Client: The target is the putative prefoldin subunit 6 from Cryptosporidium: MDFKSLETLTKEFVDTQKKYEQISERHRLLITQQSENDMVFKELEQLESDAVIFKLVGNVMVKQSLEDSKANVSKRLEYIKSELQSISKVSQDLQKTLIEKSSKIEKIQSKAS

The starting minibinder is: PSERARRLEEAVRRASPSDYESLADEARDALEEARREGDAESADLAERLGIYLLRQMLPEAMSSSSF

In silico complex, binder last:
Amino acid sequence: MDFKSLETLTKEFVDTQKKYEQISERHRLLITQQSENDMVFKELEQLESDAVIFKLVGNVMVKQSLEDSKANVSKRLEYIKSELQSISKVSQDLQKTLIEKSSKIEKIQSKAS
Amino acid sequence: PSERARRLEEAVRRASPSDYESLADEARDALEEARREGDAESADLAERLGIYLLRQMLPEAMSSSSF
Repeated sequence: MDFKSLETLTKEFVDTQKKYEQISERHRLLITQQSENDMVFKELEQLESDAVIFKLVGNVMVKQSLEDSKANVSKRLEYIKSELQSISKVSQDLQKTLIEKSSKIEKIQSKAS
Repeated sequence: PSERARRLEEAVRRASPSDYESLADEARDALEEARREGDAESADLAERLGIYLLRQMLPEAMSSSSF
């Protein structure tokens, strides 16, 4: 077994796996945020046009119109959708890299036998 | 084997997953030292311990030692 070759590939695999785990966790967080904002938007749609919305900005409650509140939530949803598309591509690329490194590691391990 | 190689072997037996990378680095260093000193027995042990540790860092599906 070539210790140096296995060491290099194993460390690269582990590093890529850590990146994949990080992107997977961010994906889960974005899905949760998407669900929360979808619910908020649906609640705003049920309000009468004269409703008053308070938004926390830092530690201060600020009045906001219903139309501005809907627009802000809609913009957040579009941002989350864009981020989820970007994450899907990064996740696919990392997964391809993991498969490639796994194949190289398997070849080295089979040669050592 | 050298005292370093024996201490490494004992540390590997007690190791948790959080220790594997650092112990693999130590195994590499011990291997290089044993080779410089011409200590073939210690080099062989250090190399086998290092390869074992690297395999433990991989998913179970990739390890041939999972039997």

Consultant: Every structure and outcome here is a computed prediction, with no lab measurement behind it.

Client: The first step is R28->P/G50->A/L54->N/P59->F. True or false: it costs the binder some predicted binding.

Consultant: True, a great deal, and no reliable pose remains. In the reference, our running best, binder R28 on helix 2 forms a salt bridge with target E7. On helix 3, G50 grazes target F3, L54 nestles among F3, L6, E7 and T10, and P59 touches F13. Proline removes the charge and may disrupt helix 2, while asparagine puts a polar group in a largely greasy site. Either could explain the loss.

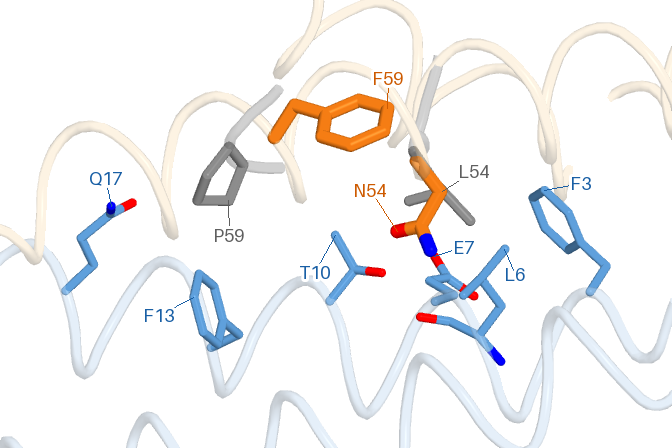
L54->N/P59->F laid onto the reference pose near target F3, L6, T10 and F13, with old side chains gray, new ones orange and target residues blue. In every panel, a dashed line is a polar contact in that particular model; the discussion ignores those that don't recur across predictions.

Client: With L54->V/M62->N, would the binder be expected to hold on more firmly?

Consultant: No, far less firmly, and its placement becomes uncertain. Valine is hydrophobic but may be too short to fill L54's site. Binder M62, on helix 3, lies against target F13, S102 and I105, a mostly nonpolar patch that probably suits asparagine poorly.

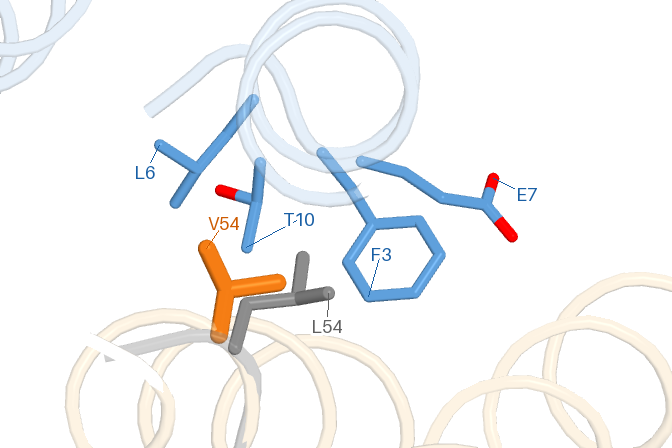
L54->V laid onto the reference pose beside target F3, L6, E7 and T10.

Client: Quick question: does L31->N/P59->R improve predicted binding?

Consultant: No, it stays about the same. Binder L31, on helix 2, gives up its contact with target F3, and position 59 no longer touches F13. However, binder E47 now meets F3, A61 meets F13 and M57 reaches T10, although M62 leaves I105. Other residues seem able to compensate. We keep the reference.

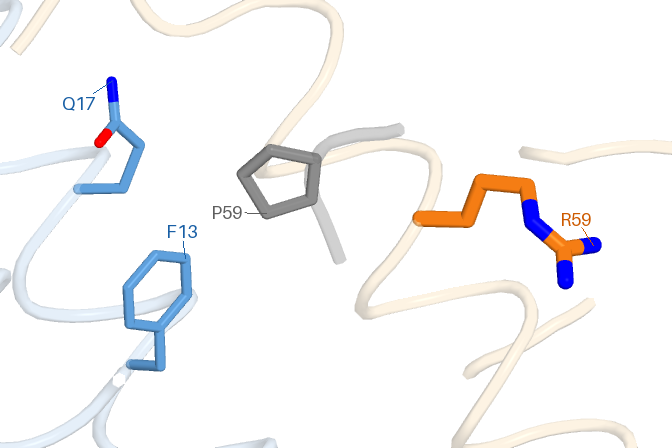
P59->R with target F13 and Q17.

Client: Say what I51->L/L54->Y does to the interaction.

Consultant: It loosens sharply in the prediction, leaving no dependable pose. Binder I51 rests against target L6, and leucine there keeps the size and greasiness. Tyrosine at 54 is the more drastic mutation, and its ring may not fit between the helices, though the two aren't tested apart.

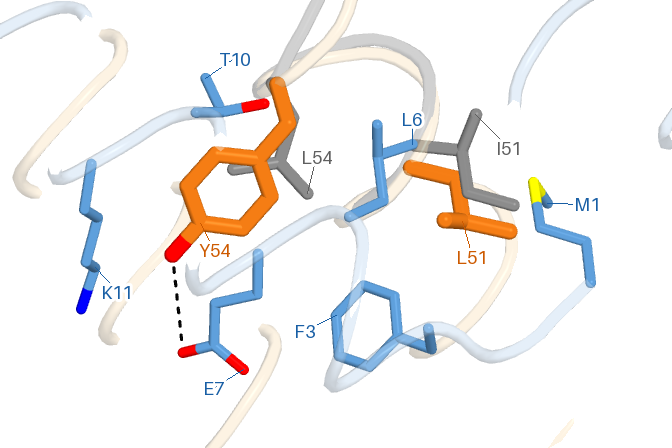
I51->L/L54->Y with target F3, L6, E7 and T10.

Client: Compare R28->S/L54->I/R55->A/M57->Y with the reference. Which is predicted to bind more tightly?

Consultant: The reference, by a wide margin; the variant finds no convincing placement. Serine cannot reproduce binder R28's salt bridge to target E7, and isoleucine changes the shape at 54 by branching near the backbone. Binder R55 only brushes target Q109, while M57's flexible contact with V14 must now be made by a rigid ring. The blame could be shared.

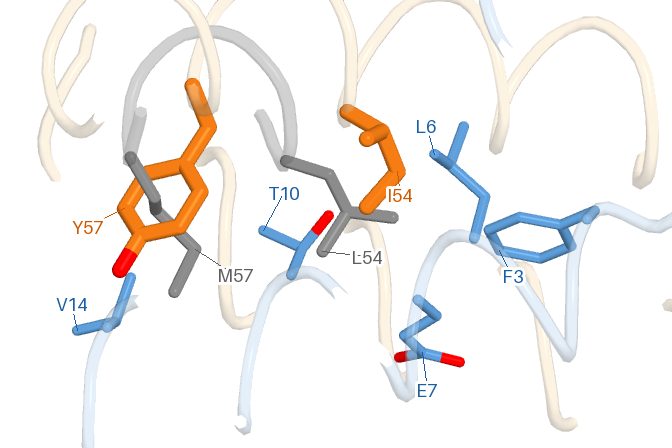
L54->I/M57->Y with target F3, L6, T10 and V14.

Client: Suppose I51->E/R55->Q were introduced. What would happen to binding?

Consultant: It would probably weaken greatly, with no trustworthy pose. Binder R55 has little contact to lose at target Q109, so I suspect position 51 more. Glutamate brings a charge to where isoleucine covers target L6, and burying an unpaired charge is costly.

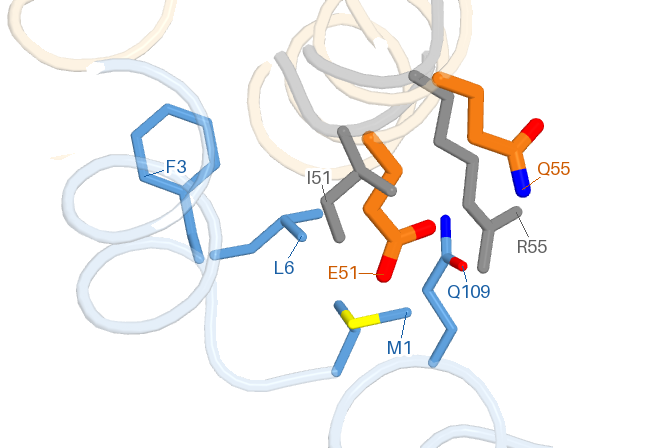
I51->E/R55->Q laid onto the reference pose near target M1, F3, L6 and Q109.

Client: True or false: E21->W/G50->W/P59->L/M62->L reduces predicted binding.

Consultant: True, severely, and the pose is unresolved. Binder E21 sits at the fringe near target K11 and K18, where tryptophan removes a complementary charge. Another tryptophan may crowd the space between binder G50 and target F3. The leucines keep the side chains facing target F13 nonpolar but reshape them. Adding hydrophobic bulk is apparently not enough.

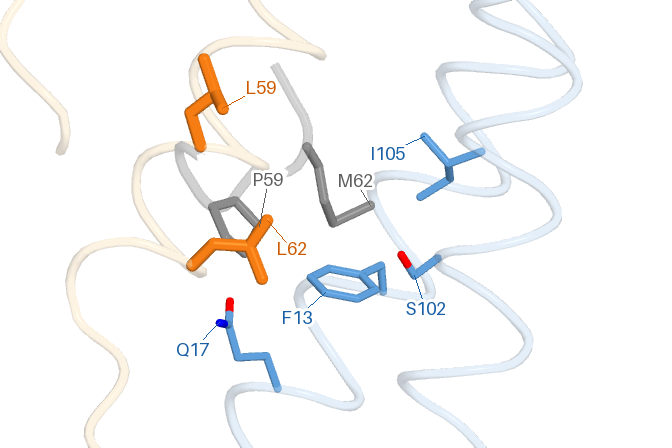
P59->L/M62->L laid onto the reference pose near target F13, S102 and I105.

Client: Would E47->A/G50->I/L54->M/R55->W give a firmer modelled hold?

Consultant: No, a much weaker one, without a credible pose. Binder E47, G50 and R55 only skim the target, the first two near F3 and the last at Q109. New bulk at 50 or 55 might get in the way, and methionine may not reproduce L54's fit against target F3, L6, E7 and T10.

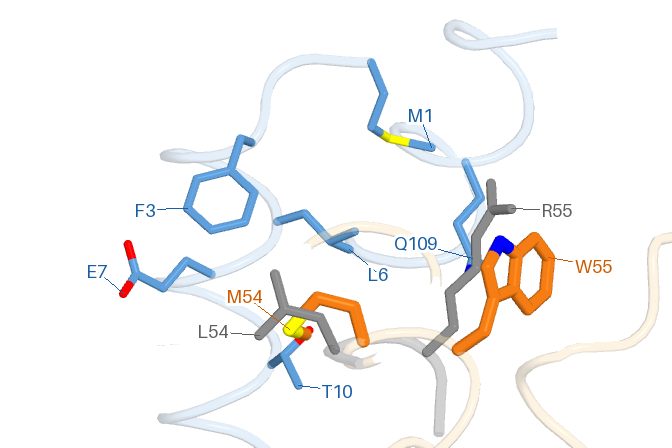
L54->M/R55->W laid onto the reference pose near target F3, L6, T10 and Q109.

Client: Does L31->I/S63->D make the binder bind better?

Consultant: Yes, predicted binding goes up. Binder I31 keeps the contact with target F3, and D63 just grazes target E106, where serine had no steady partner. Those contacts hardly explain the gain. More changes elsewhere: binder M62 gains a backbone hydrogen bond to target S102, and F67, at the tip of the tail, settles against F13 and makes a backbone hydrogen bond to Q95. A better seated tail may be the reason. Both mutations carry forward into the new reference.

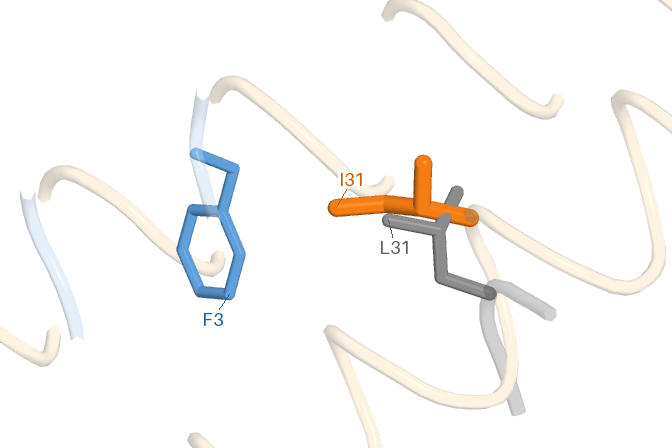
L31->I beside target F3.

Client: What does E21->F/L54->M/M62->V/F67->Y do to the interaction?

Consultant: It is predicted to loosen it drastically, and no pose is well supported. Binder E21 has no stable contact here, but the other mutations all touch the interface. L54 is replaced again, valine shortens M62's reach toward target F13 and I105, and tyrosine adds a hydroxyl where F67 lies among F13, Q95, L98 and I99.

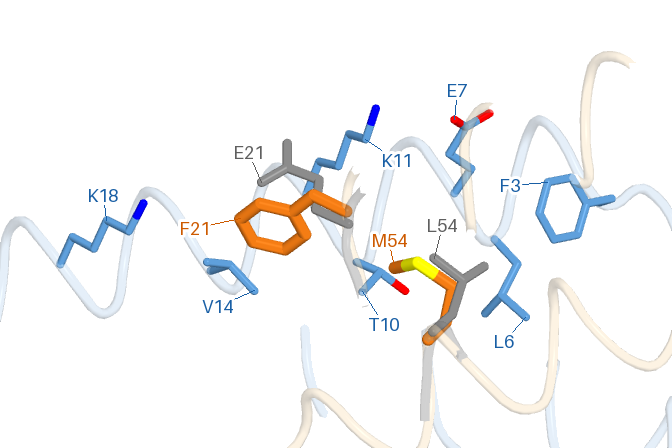
E21->F/L54->M laid onto the reference pose near target F3, L6, T10, K11 and K18.

Client: Which has the tighter predicted binding, L58->Y/S65->G or the reference?

Consultant: The reference, by far. Binder L58, on helix 3, touches target T10, F13 and I105, whereas the tyrosine faces T10, K11 and V14, and the pose shifts. The binder gains contacts with target M1, K4 and Q109, but loses D25's salt bridge to K11 and L54's contact with T10. Position 65 has no steady contact either way. The ring seems to be accommodated at the expense of the original fit.

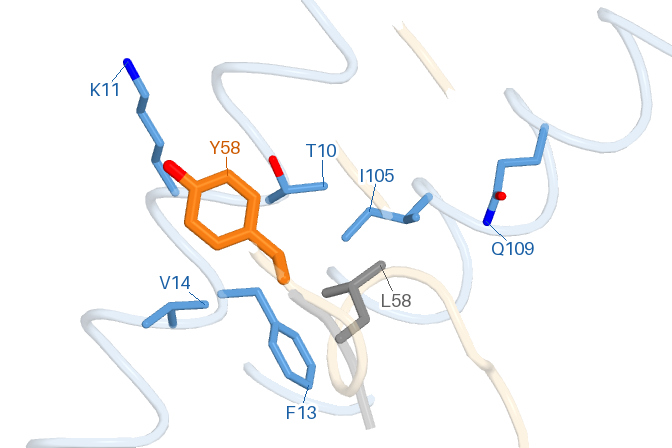
L58->Y with target T10, K11, F13, V14 and I105.

Client: Suppose we introduce E21->S/R28->K/P59->N/F67->M.

Consultant: Binding would likely fall steeply, and the pose becomes unreliable. Lysine keeps binder R28's charge but lacks arginine's flat, multipoint hydrogen-bonding group for target E7. Asparagine puts a polar group by target F13, and methionine removes F67's ring from the F13, L98 and I99 patch. Binder E21 has no steady contact to lose.

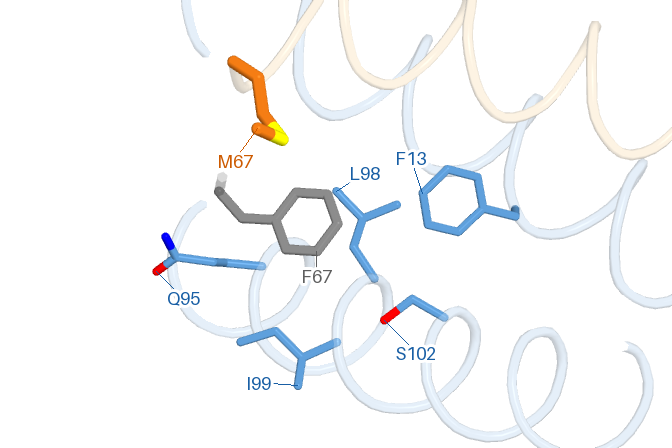
F67->M laid onto the reference pose near target F13, Q95, L98 and I99.

Client: True or false: S16->L/L58->Y costs predicted binding.

Consultant: True, the loss is large, with no settled pose. Binder S16 is in a loop and has no regular target contact. Tyrosine at 58 is common to this step and the one with S65->G, which suggests that, in this reference, the ring struggles to take leucine's place by target T10, F13 and I105.

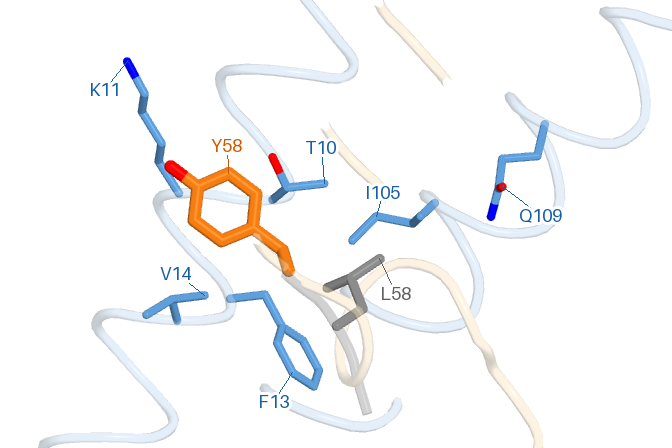
L58->Y with target T10, K11, F13, V14 and I105.

Client: With I51->Y/L58->Y/P59->A/D63->S, would the binder be expected to hold on more firmly?

Consultant: Yes, more firmly. Binder Y51 gives up target M1 but keeps L6, lies against F3 and hydrogen-bonds to F3's backbone. Y58 now contacts target F13, S102, I105 and E106, with hydrogen bonds to S102 and E106, while binder M62 withdraws from S102 and I105. Neither A59 nor the restored S63 has a steady contact. Binder E21, D25 and R28 also add contacts with target K11, E7 and K4, respectively.

So tyrosine at 58 depends on its surroundings. Removing the neighboring proline may relax helix 3, or Y51 may adjust the docking, but neither is isolated. This variant becomes the reference.

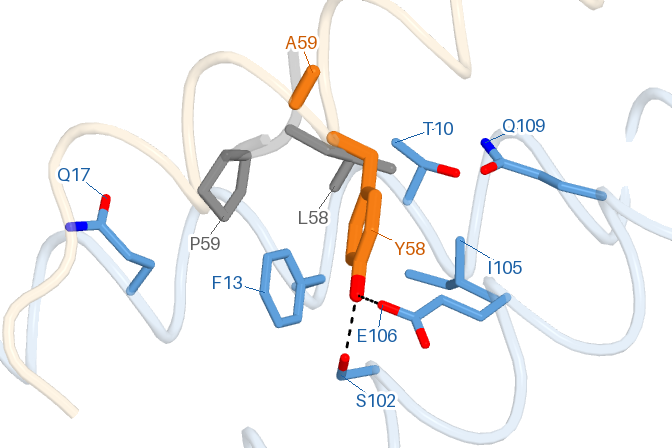
L58->Y/P59->A with target F13, S102, I105 and E106.

Client: Does R28->K/L54->H/M62->L/S66->D improve predicted binding?

Consultant: No, it is much worse, and no clear pose emerges. Histidine puts a polar ring in L54's site, while lysine and leucine may alter the contacts with target E7 and F13. Binder S66, in the tail, hydrogen-bonds to the target's E21, so aspartate there would probably be repelled.

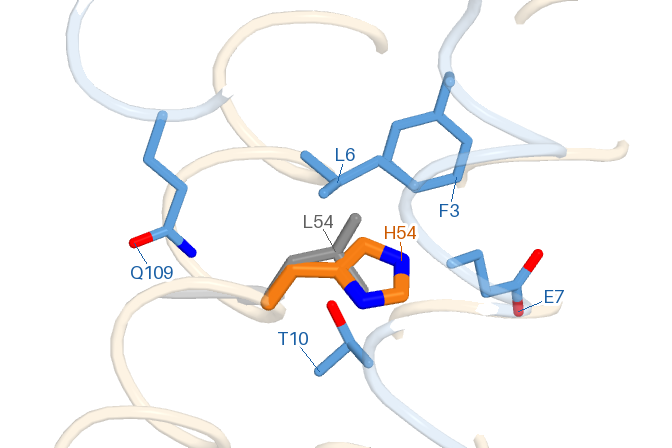
L54->H laid onto the reference pose beside target F3, L6, E7 and T10.

Client: Say what A24->R/I31->L/S65->N/F67->I does.

Consultant: The modelled interaction loosens greatly. Binder R24 makes a salt bridge to target E7, which alanine only brushed. But L31 lets go of target F3, N65 leaves Q17, and I67 loses the phenylalanine's whole site among F13, Y20, Q95, L98 and I99. Binder D25 also loses its links to target E7 and K11. The new salt bridge seemingly cannot make up for a released tail and these other losses.

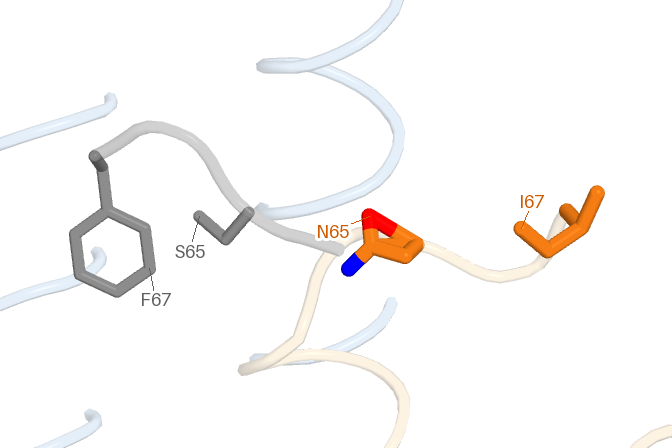
F67->I/S65->N, with the old binder laid onto the new pose.

Client: Compare A61->L/S66->Y with the reference. Which is predicted to bind more tightly?

Consultant: The reference does. Binder L61 touches the same target F13 and V14 as alanine, so its bulk brings no new partners. Y66 merely grazes target Y20 and forfeits serine's hydrogen bonds to target E21, and binder D25 loses its backbone hydrogen bond to E7. The missing polar contacts plausibly account for the decline.

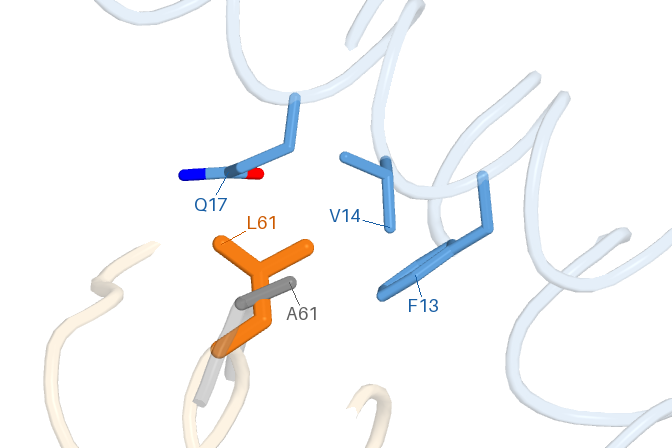
A61->L with target F13, V14 and Q17.

Client: Suppose A24->S/D25->K/R28->D/E32->W were introduced.

Consultant: Binding would probably drop sharply, with no believable pose. Binder D25 pairs with target K11 and R28 with target E7, so reversing both charges likely turns attraction into repulsion. Each does also sit near a like charge in the reference, and the mutations at the peripheral A24 and E32 may contribute.

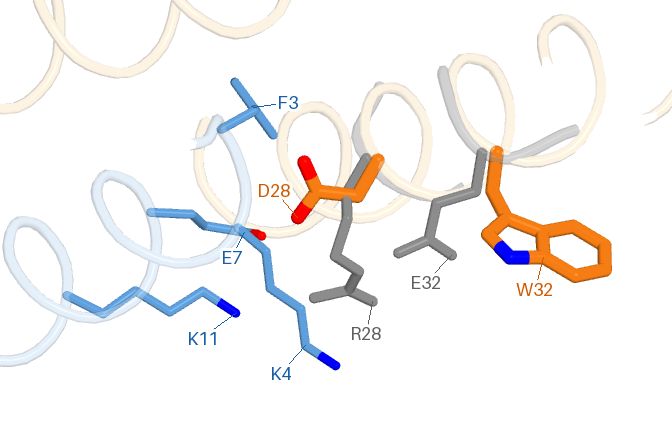
R28->D/E32->W laid onto the reference pose near target F3, K4, E7 and K11.

Client: True or false: R28->F/R55->H/M62->N/F67->Y lowers predicted binding.

Consultant: True, by a lot, and the placement is again uncertain. Phenylalanine cannot form binder R28's salt bridge to target E7. Histidine may be too short for R55's hydrogen bond to the backbone of target Q109. The mutations at 62 and 67 both add polarity around target F13.

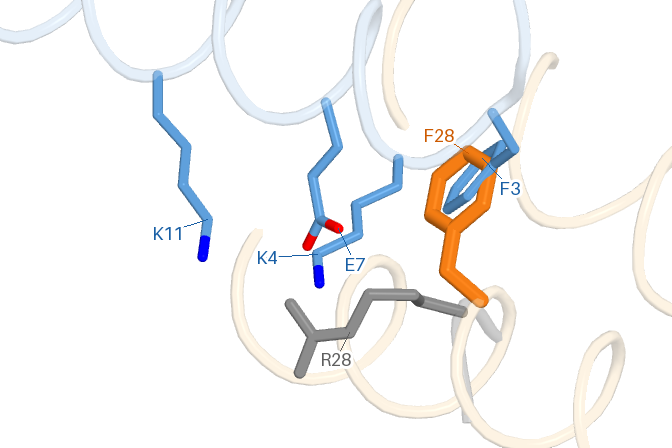
R28->F laid onto the reference pose near target F3, K4, E7 and K11.

Client: Which design comes out best overall?

Consultant: The one carrying L31->I/I51->Y/L58->Y/P59->A, with serine back at 63. It is predicted to bind far better than the start, with a confidently modelled interface: PSERARRLEEAVRRASPSDYESLADEARDAIEEARREGDAESADLAERLGYYLLRQMYAEAMSSSSF

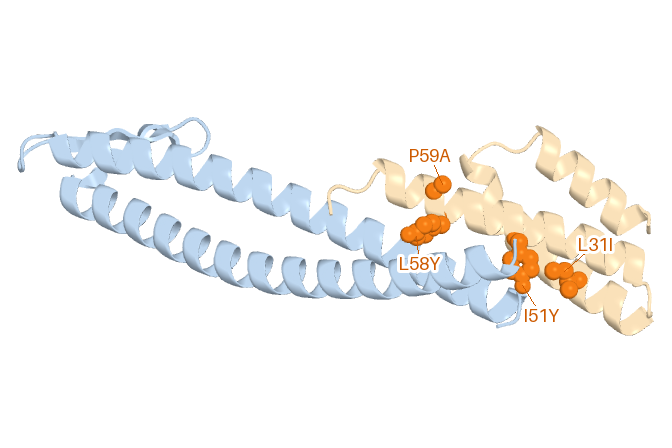
The final complex, target pale blue and binder pale orange, with side chains that differ from the start as orange spheres.

Client: What does this target want from a binder?

Consultant: The predictions favor nonpolar cover for two patches. Around target F3, L6 and T10, that comes from binder I31, Y51, M57 and L54; every variant replacing L54 does far worse, though always with other mutations present. Around target F13, it comes from binder Y58, A61, M62 and the aromatic F67, which also reaches L98 and I99.

They also favor well-placed polar groups: binder D25 for target K11, R28 for E7, R55 for Q109's backbone and S66 for target E21. The tyrosines at 51 and 58 supply both surface contact and hydrogen bonds, but Y58 is favored only in the combination that includes Y51, A59 and S63.

The predictions argue against reversing the charges on helix 2, putting a charge at 51, adding bulk at 50 or replacing the tail's phenylalanine, although each of those lessons rests on mutations made in groups.